A histidine on a loop stands out at this site, held among several antibody side chains in the starting model. It belongs to the asymmetrical bis(5'-nucleosyl)-tetraphosphatase of a Planctomycetota bacterium, and the binder was an antibody Fv.

Target sequence: MSETRTAAGFVLAHIENRKARYLLLCSTSHGNWLPPKGHADEGDADELATALRELEEETGIRDVALVEDFRQVIEYDVDTPRGKYHKQVVYLLGTTPATKVVRSSEHNDHGWFDLDKAVETLGFEQIKNVLRAADERLRQVGLVD

Starting design: VH: QVQLVQSGAEVKKPGSSVKVSCKASGGSVSDFLVSWVRQAPGQGLEWMGWISAEEEMSNYAQKFQGRVIITADESSNTAYMELNSLKSEDTAVYYCAKLEYFYDSSGSIGSRHALAIWGQGTMVTVSS VL: DIVLTQTPLSLPVSLGDQASISCRSSQSIDPNSPVNSLHWYLQKPGQSPKLLIYKISNRLSGVPDRFSGSGSGTDFTLKISRVEAEDLGVYFCSQLLPGPITTFGAGTKLELK

The predicted pose of the binder on its target:
């Protein structure tokens, strides 16, 4: 199979005193920290719909303001017994006034991290670069210093 | 309680490949991270990589990138580690291990994940 | 890359001795980091490694209280207050890093004099 599987998620920031803190979730199964994400569902109209649905399912957060003109993609291959398939994760950028997280069972921990701590906590260089780009975008649109 | 049972010992020639199986019971291989660790005779432990089937993710140690393929088959409840282009230096016992989360009522932040459930090991001998 | 340096590599003891095994990490372990954890394993002769202590000082259920882990920053210690025959084998420190990536020390062989 040479099919591409697609997921979407949010770099989600809570902004206070013109400083962003980013939501990361810790997977129960692999212990890695990532922004909320999940696979496209048949009923999702687009990447934004997927990202919003998955955010609510994983965290209970609905109150999200989209930051326009931000779309970052991470890509990798996944090995299966039959061969490889390609996976893409599209990250959009949003802000929220919420701080309360109601985790699904798929995640055993969460945190709101400033950029430096978020980058330190993330396990993959591609997703670290997504966070750095998100922080720069928030600065460009005047939401953070 | 999850248990991991590995395939039997193998003798291989240089340049060939080996595929070691790790069958789970007491849980689904899809629901946890399976890590692979090897130990050459008289040597320490060397992490090779892992698979998380549910998360559709894998990660390989730099040393083995391009030679190792780690997979999981939900239907047989078995994880596999395939090592290609074998050399005599690849003679080792190969272990699979489950990453375990330890619930802590204290609520303190910090990783409580560790490799807690290990297979019995599979000796792979690479000789001319 | 993080390197775990264990000392000593061989630790001869008599039964009943106190034993102390050091593990030094090449990078400081932040106690508030959600991803940096230091663990201890015992591998008895002919067996798979077994987790003894996770996150520096937490003993697994069934691990005797004669085992204790401590440390901070770059320096960590496993102590056995009174060595018993069942404690002989090779002790590994291990660190789980973002990724997650697992790193092991080279091991300390606890053996009879």

All structures and outcomes here came from computer prediction, and none was measured in an assay. H: and L: mark the antibody's heavy and light chains, each numbered sequentially, and unprefixed residues are the target's. Each trial was compared with the incumbent, the best design up to that point.

Trial 1 made H:Glu56Arg in CDR-H2, where the glutamate formed salt bridges with Arg5 and Lys87 and hydrogen bonds with His39 and Tyr85. Predicted binding was far weaker. No reliable pose emerged, probably because a positive charge now faced two others.

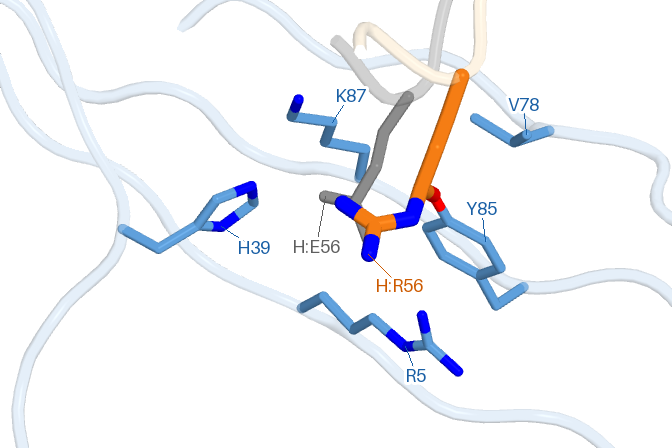
H:Glu56Arg near Arg5, His39, Tyr85 and Lys87, with the old side chain gray, the new one orange and target residues blue. Only one of the repeated predictions is pictured each time, with dashes for its possible hydrogen bonds; only those that persist from model to model count as bonds in the text.

Trial 2 replaced the same salt-bridging glutamate with H:Glu56Trp. Predicted affinity increased, and this became the incumbent. The tryptophan lay against Arg5, Tyr85 and Lys87, its backbone hydrogen-bonded to Tyr76, and H:Met57 shifted onto His30 and Leu34. An aromatic face can suit cationic side chains, which may have offset the lost salt bridges.

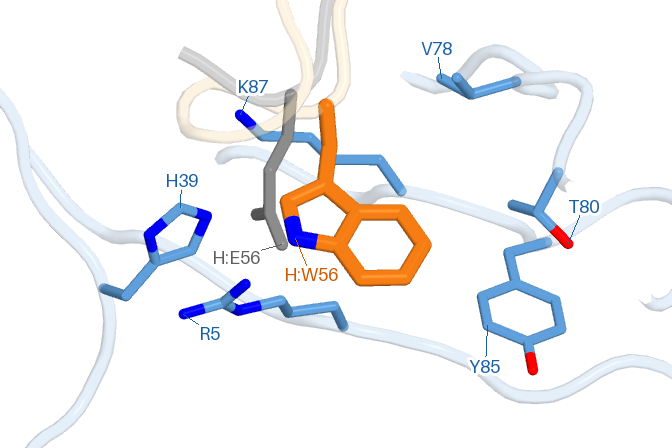
H:Glu56Trp near Arg5, Tyr85 and Lys87.

Trial 3 tested H:Glu55Leu next door. This glutamate touched His30, paired with Lys37 and made a backbone hydrogen bond to Lys87. Computed binding went down sharply, and the complex could not be modelled with confidence. With H:Glu56 already gone, this design may have depended on the Lys37 salt bridge.

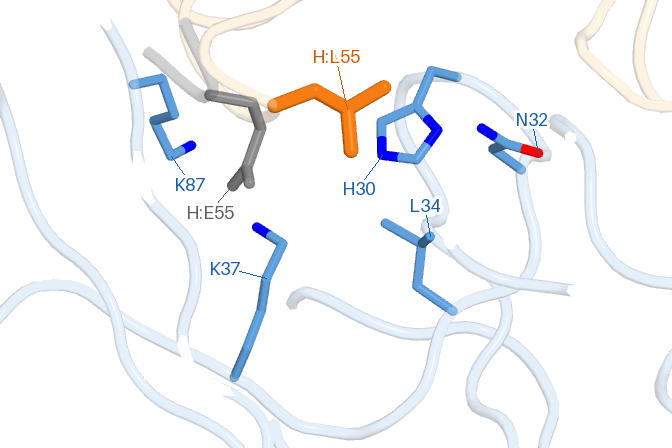
H:Glu55Leu near His30, Leu34 and Lys37.

Trial 4 made H:Asp31Gly in CDR-H1, where the aspartate only grazed Ser29. The mutation was predicted to be tolerated, and the incumbent stayed. Glycine was just as peripheral, suggesting that the side chain contributed little.

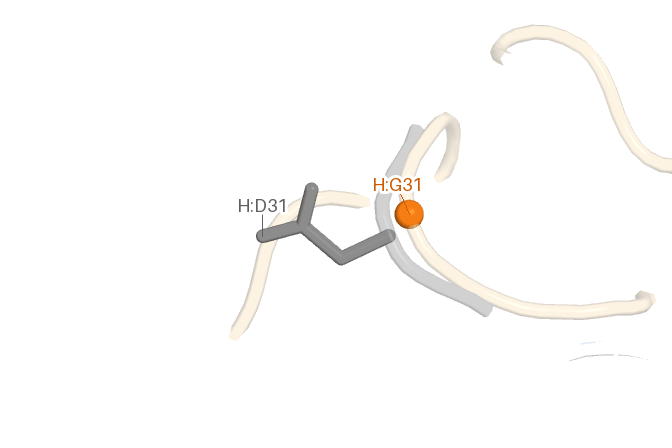
H:Asp31Gly, with no target residue close enough to draw.

Trial 5 combined H:Asp31Asn, H:Glu55Asp and L:Pro98Asp. H:Asp31 skirted Ser29, H:Glu55 engaged His30, Lys37 and Lys87, and L:Pro98 in CDR-L3 brushed the stretch from Glu120 to Gly123. The modelled interaction got much weaker, leaving no dependable pose. A shorter reach toward Lys37 or a new acid near Glu120 could have been responsible, but no mutation was isolated.

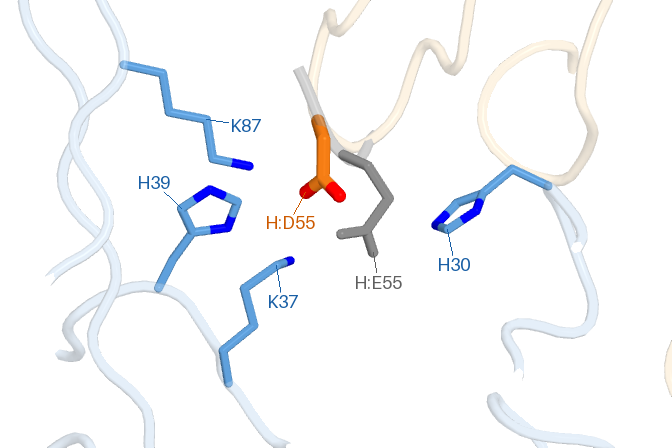
H:Glu55Asp laid onto the earlier pose, near His30, Lys37 and Lys87.

Trial 6 introduced H:Leu33Phe in CDR-H1. The leucine rested against His30 and shared a backbone-to-backbone hydrogen bond with Ser29. The change was predicted to be severely damaging. The antibody had no convincing placement, perhaps because the ring could not fit so close to the target loop.

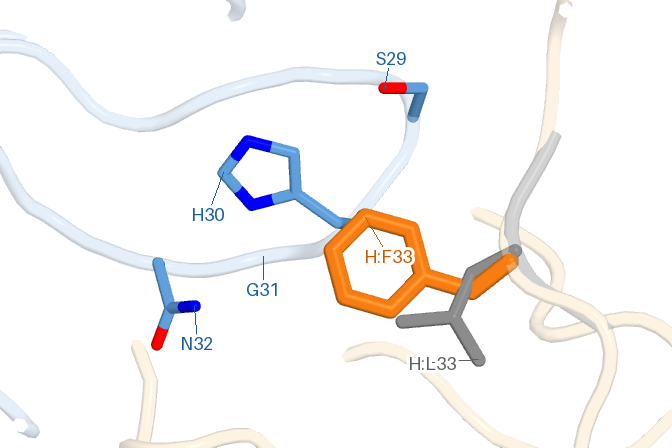
H:Leu33Phe laid onto the earlier pose, near Ser29 and His30.

Trial 7 made H:His113Phe in CDR-H3. The histidine touched Gly31 and hydrogen-bonded to Asn108 and the Thr28 backbone. Predicted binding was stronger, and the mutation was carried forward. Phenylalanine covered Cys26, Thr28 and Gly31, while H:Trp50 gained contact with Phe124. Nonpolar packing here seemed to be worth more than the hydrogen bonds.

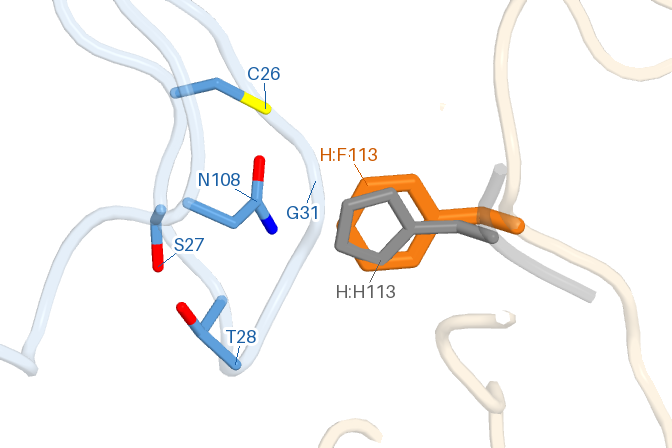
H:His113Phe near Cys26, Thr28, Gly31 and Asn108.

Trial 8 tried L:Pro34Leu in CDR-L1, where the proline sat against the target's Trp33 and Phe113. Predicted affinity decreased. Leucine kept both contacts and added Lys117 and Thr121, but L:Val35 lost Trp33 and H:Thr71 lost Pro81. Proline's rigidity may have helped position the loop.

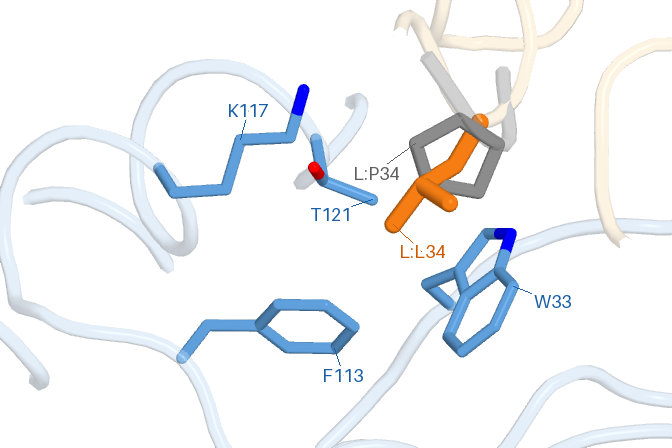
L:Pro34Leu near Trp33, Phe113, Lys117 and Thr121.

Trial 9 returned to H:Glu55Leu. In this incumbent the glutamate still touched His30 and bonded to Lys87 through its backbone, but lacked the Lys37 salt bridge. Computed binding went down. Leucine kept the same contacts without adding any, H:Met57 left His30 and Leu34, and H:Glu54 came near the like-charged Glu106. The cost plausibly lay in these neighbouring shifts.

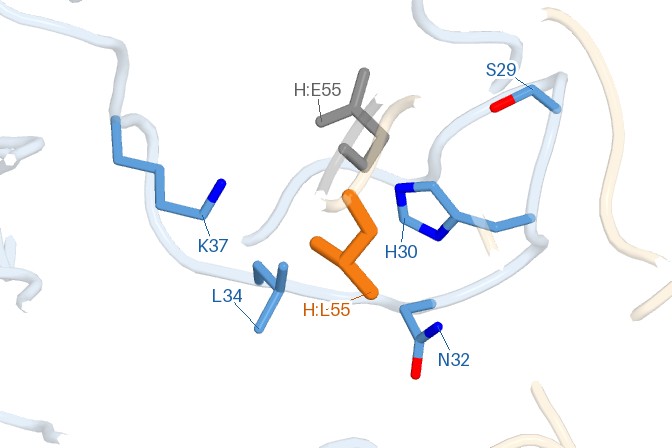
H:Glu55Leu near His30, Asn32 and Leu34.

Trial 10 enlarged a CDR-L1 residue touching Trp33 and Thr121 with L:Val35Ile. The modelled interaction got weaker. Isoleucine kept both partners and L:Pro34 gained a backbone hydrogen bond to Trp33, so the contacts did not explain the decline.

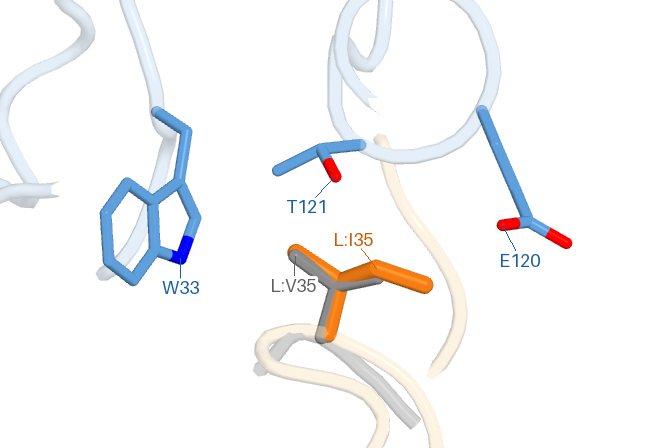
L:Val35Ile near Trp33 and Thr121.

Trial 11 joined H:Glu54Ser, H:Trp56Arg and H:Leu99Ala. H:Glu54 had only slight contact with Arg5, H:Trp56 lay against Arg5, Tyr85 and Lys87, and H:Leu99 in CDR-H3 touched His30. Predicted affinity decreased greatly, and no trustworthy pose remained. Trial 1 made the arginine a likely cause, though the other mutations may have contributed.

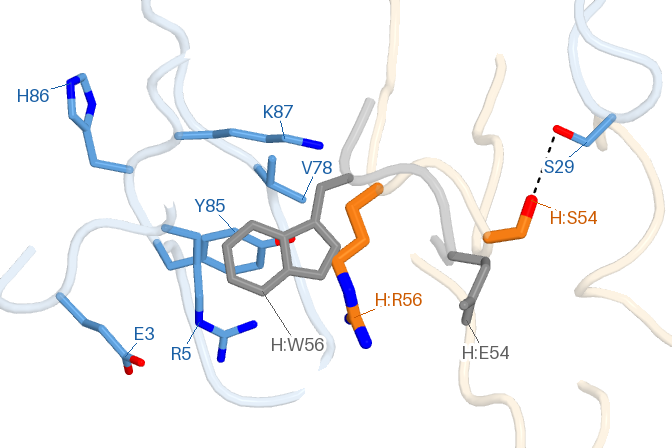
H:Trp56Arg and H:Glu54Ser, with Arg5, Ser29, Tyr85 and Lys87.

Trial 12 made H:Phe113Ile, replacing the ring over Cys26, Thr28 and Gly31. Predicted binding was much weaker. Isoleucine held no stable target contact, and H:Trp50 moved from Phe124 to His30. Since histidine and phenylalanine had both reached the target, a flat ring apparently mattered more than hydrophobicity alone.

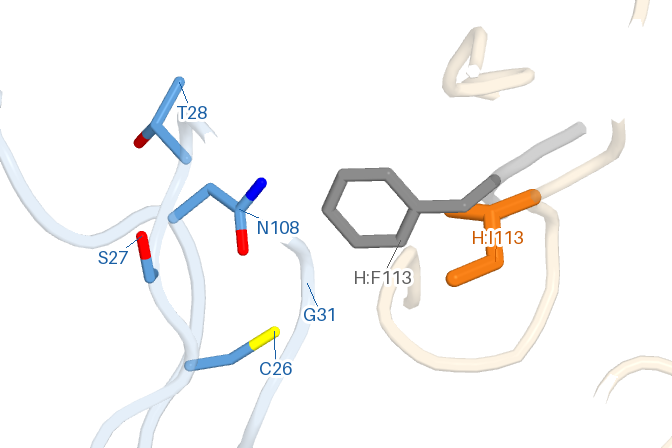
H:Phe113Ile near Cys26, Thr28 and Gly31.

Trial 13 applied H:Leu33Val to the leucine that contacted His30 and bonded to the Ser29 backbone. Computed binding went down steeply. Valine still touched His30, but the hydrogen bond disappeared and H:Trp50 lost Phe124. Together with trial 6, this suggested that leucine's size and shape set the spacing between the backbones.

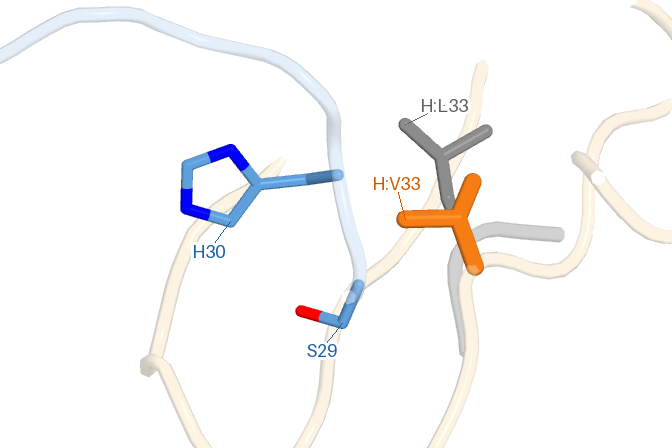
H:Leu33Val near Ser29 and His30.

Trial 14 combined H:Asp31Gly, H:Trp56Glu and L:Ser37Val. H:Asp31 grazed Ser29, H:Trp56 covered Arg5, Tyr85 and Lys87, and L:Ser37 in CDR-L1 had no lasting target contact. Predicted affinity was essentially unchanged, so the incumbent stayed. Glutamate restored its salt bridges and hydrogen bonds, while the glycine and valine added no contacts. Glutamate and tryptophan looked like alternative ways to satisfy this patch.

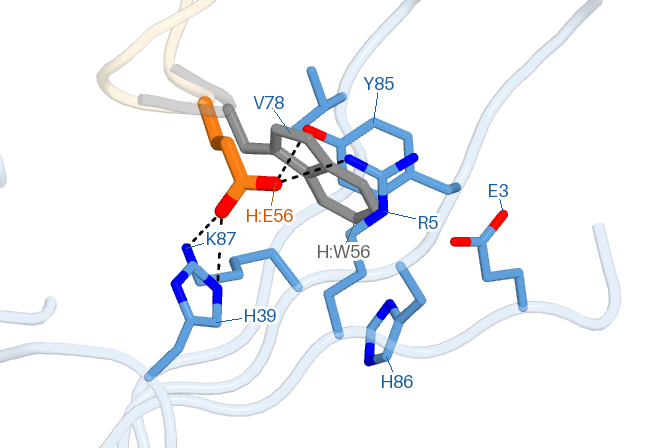
H:Trp56Glu near Arg5, His39, Tyr85 and Lys87.

Trial 15 combined H:Glu55Leu, H:Trp56Glu and L:Ser37Val. H:Glu55 contacted His30 and Lys87, H:Trp56 lay against Arg5, Tyr85 and Lys87, and L:Ser37 stood clear of the target. The set was predicted to be advantageous and became the incumbent. H:Leu55 now spanned His30, Asn32 and Leu34, H:Glu56 bridged to Arg5 and Lys87, and L:Val37 remained out of contact. Leucine may have needed the neighbouring glutamate to anchor the loop, since it had fared poorly beside tryptophan, but no mutation could take sole credit.

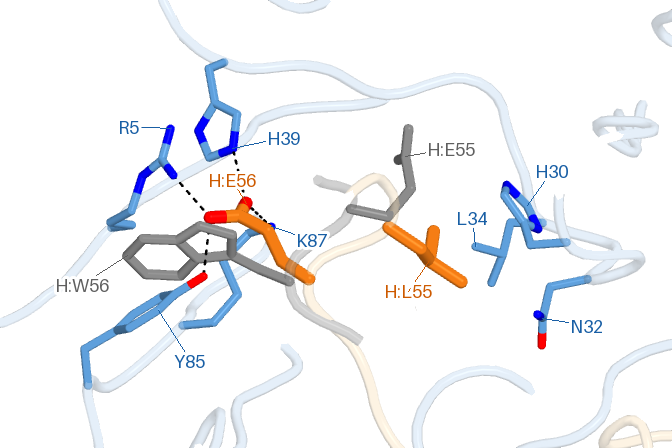
H:Trp56Glu and H:Glu55Leu, with Arg5, His30, Asn32, Leu34 and Lys87.

Trial 16 made H:Leu99Arg, replacing a leucine that rested against His30. The mutation was predicted to be damaging. Arginine hydrogen-bonded to the His30 backbone, but H:Phe113 lost Cys26 and Thr28, and H:Asn59 lost Phe124. The longer, charged side chain probably disturbed the surrounding packing.

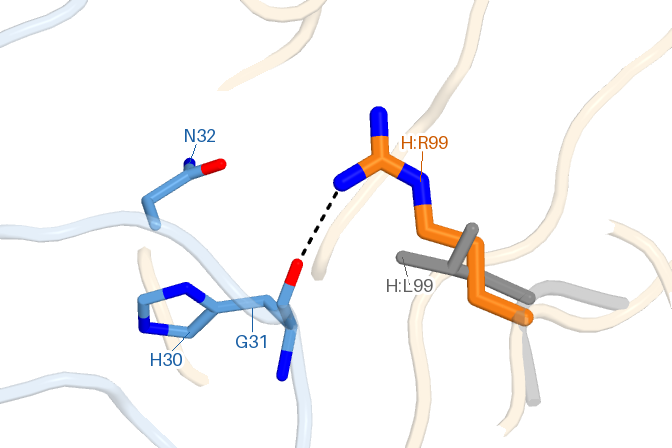
H:Leu99Arg near His30, Gly31 and Asn32.

The best design overall came from trial 15. It differed from the start by H:Glu55Leu, H:His113Phe and L:Ser37Val, with H:Glu56 restored. Its interface was modelled confidently, and its predicted binding was far stronger than the starting design's.

Final design: VH: QVQLVQSGAEVKKPGSSVKVSCKASGGSVSDFLVSWVRQAPGQGLEWMGWISAELEMSNYAQKFQGRVIITADESSNTAYMELNSLKSEDTAVYYCAKLEYFYDSSGSIGSRFALAIWGQGTMVTVSS VL: DIVLTQTPLSLPVSLGDQASISCRSSQSIDPNSPVNVLHWYLQKPGQSPKLLIYKISNRLSGVPDRFSGSGSGTDFTLKISRVEAEDLGVYFCSQLLPGPITTFGAGTKLELK

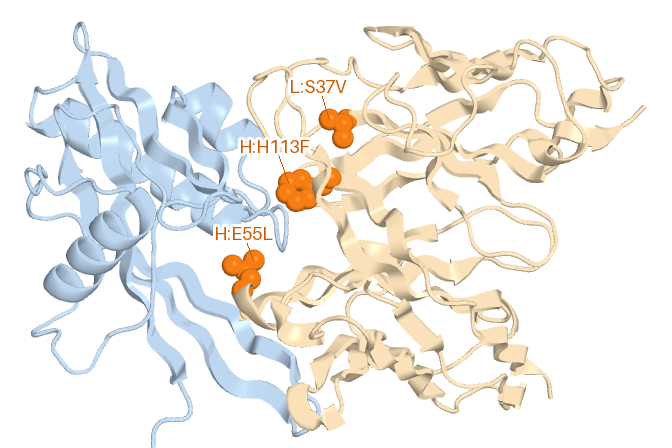
The final complex, with the target pale blue, the binder pale orange and side chains that differ from the start as orange spheres.

For this target, the predictions favored closely fitted nonpolar side chains around the His30 loop: H:Leu33 with its backbone bond to Ser29, H:Leu99 against His30, and the ring of H:Phe113 over Cys26, Thr28 and Gly31. The basic patch of Arg5 and Lys87 suited H:Glu56 or H:Trp56, and H:Leu55 was favored only in a combination that included H:Glu56. Near Trp33, the predictions preferred L:Pro34 and L:Val35 to larger replacements, whereas H:Asp31 appeared dispensable. They argued against arginine in place of H:Glu56 or H:Leu99, resizing H:Leu33, and trading the ring of H:Phe113 for a branched aliphatic side chain.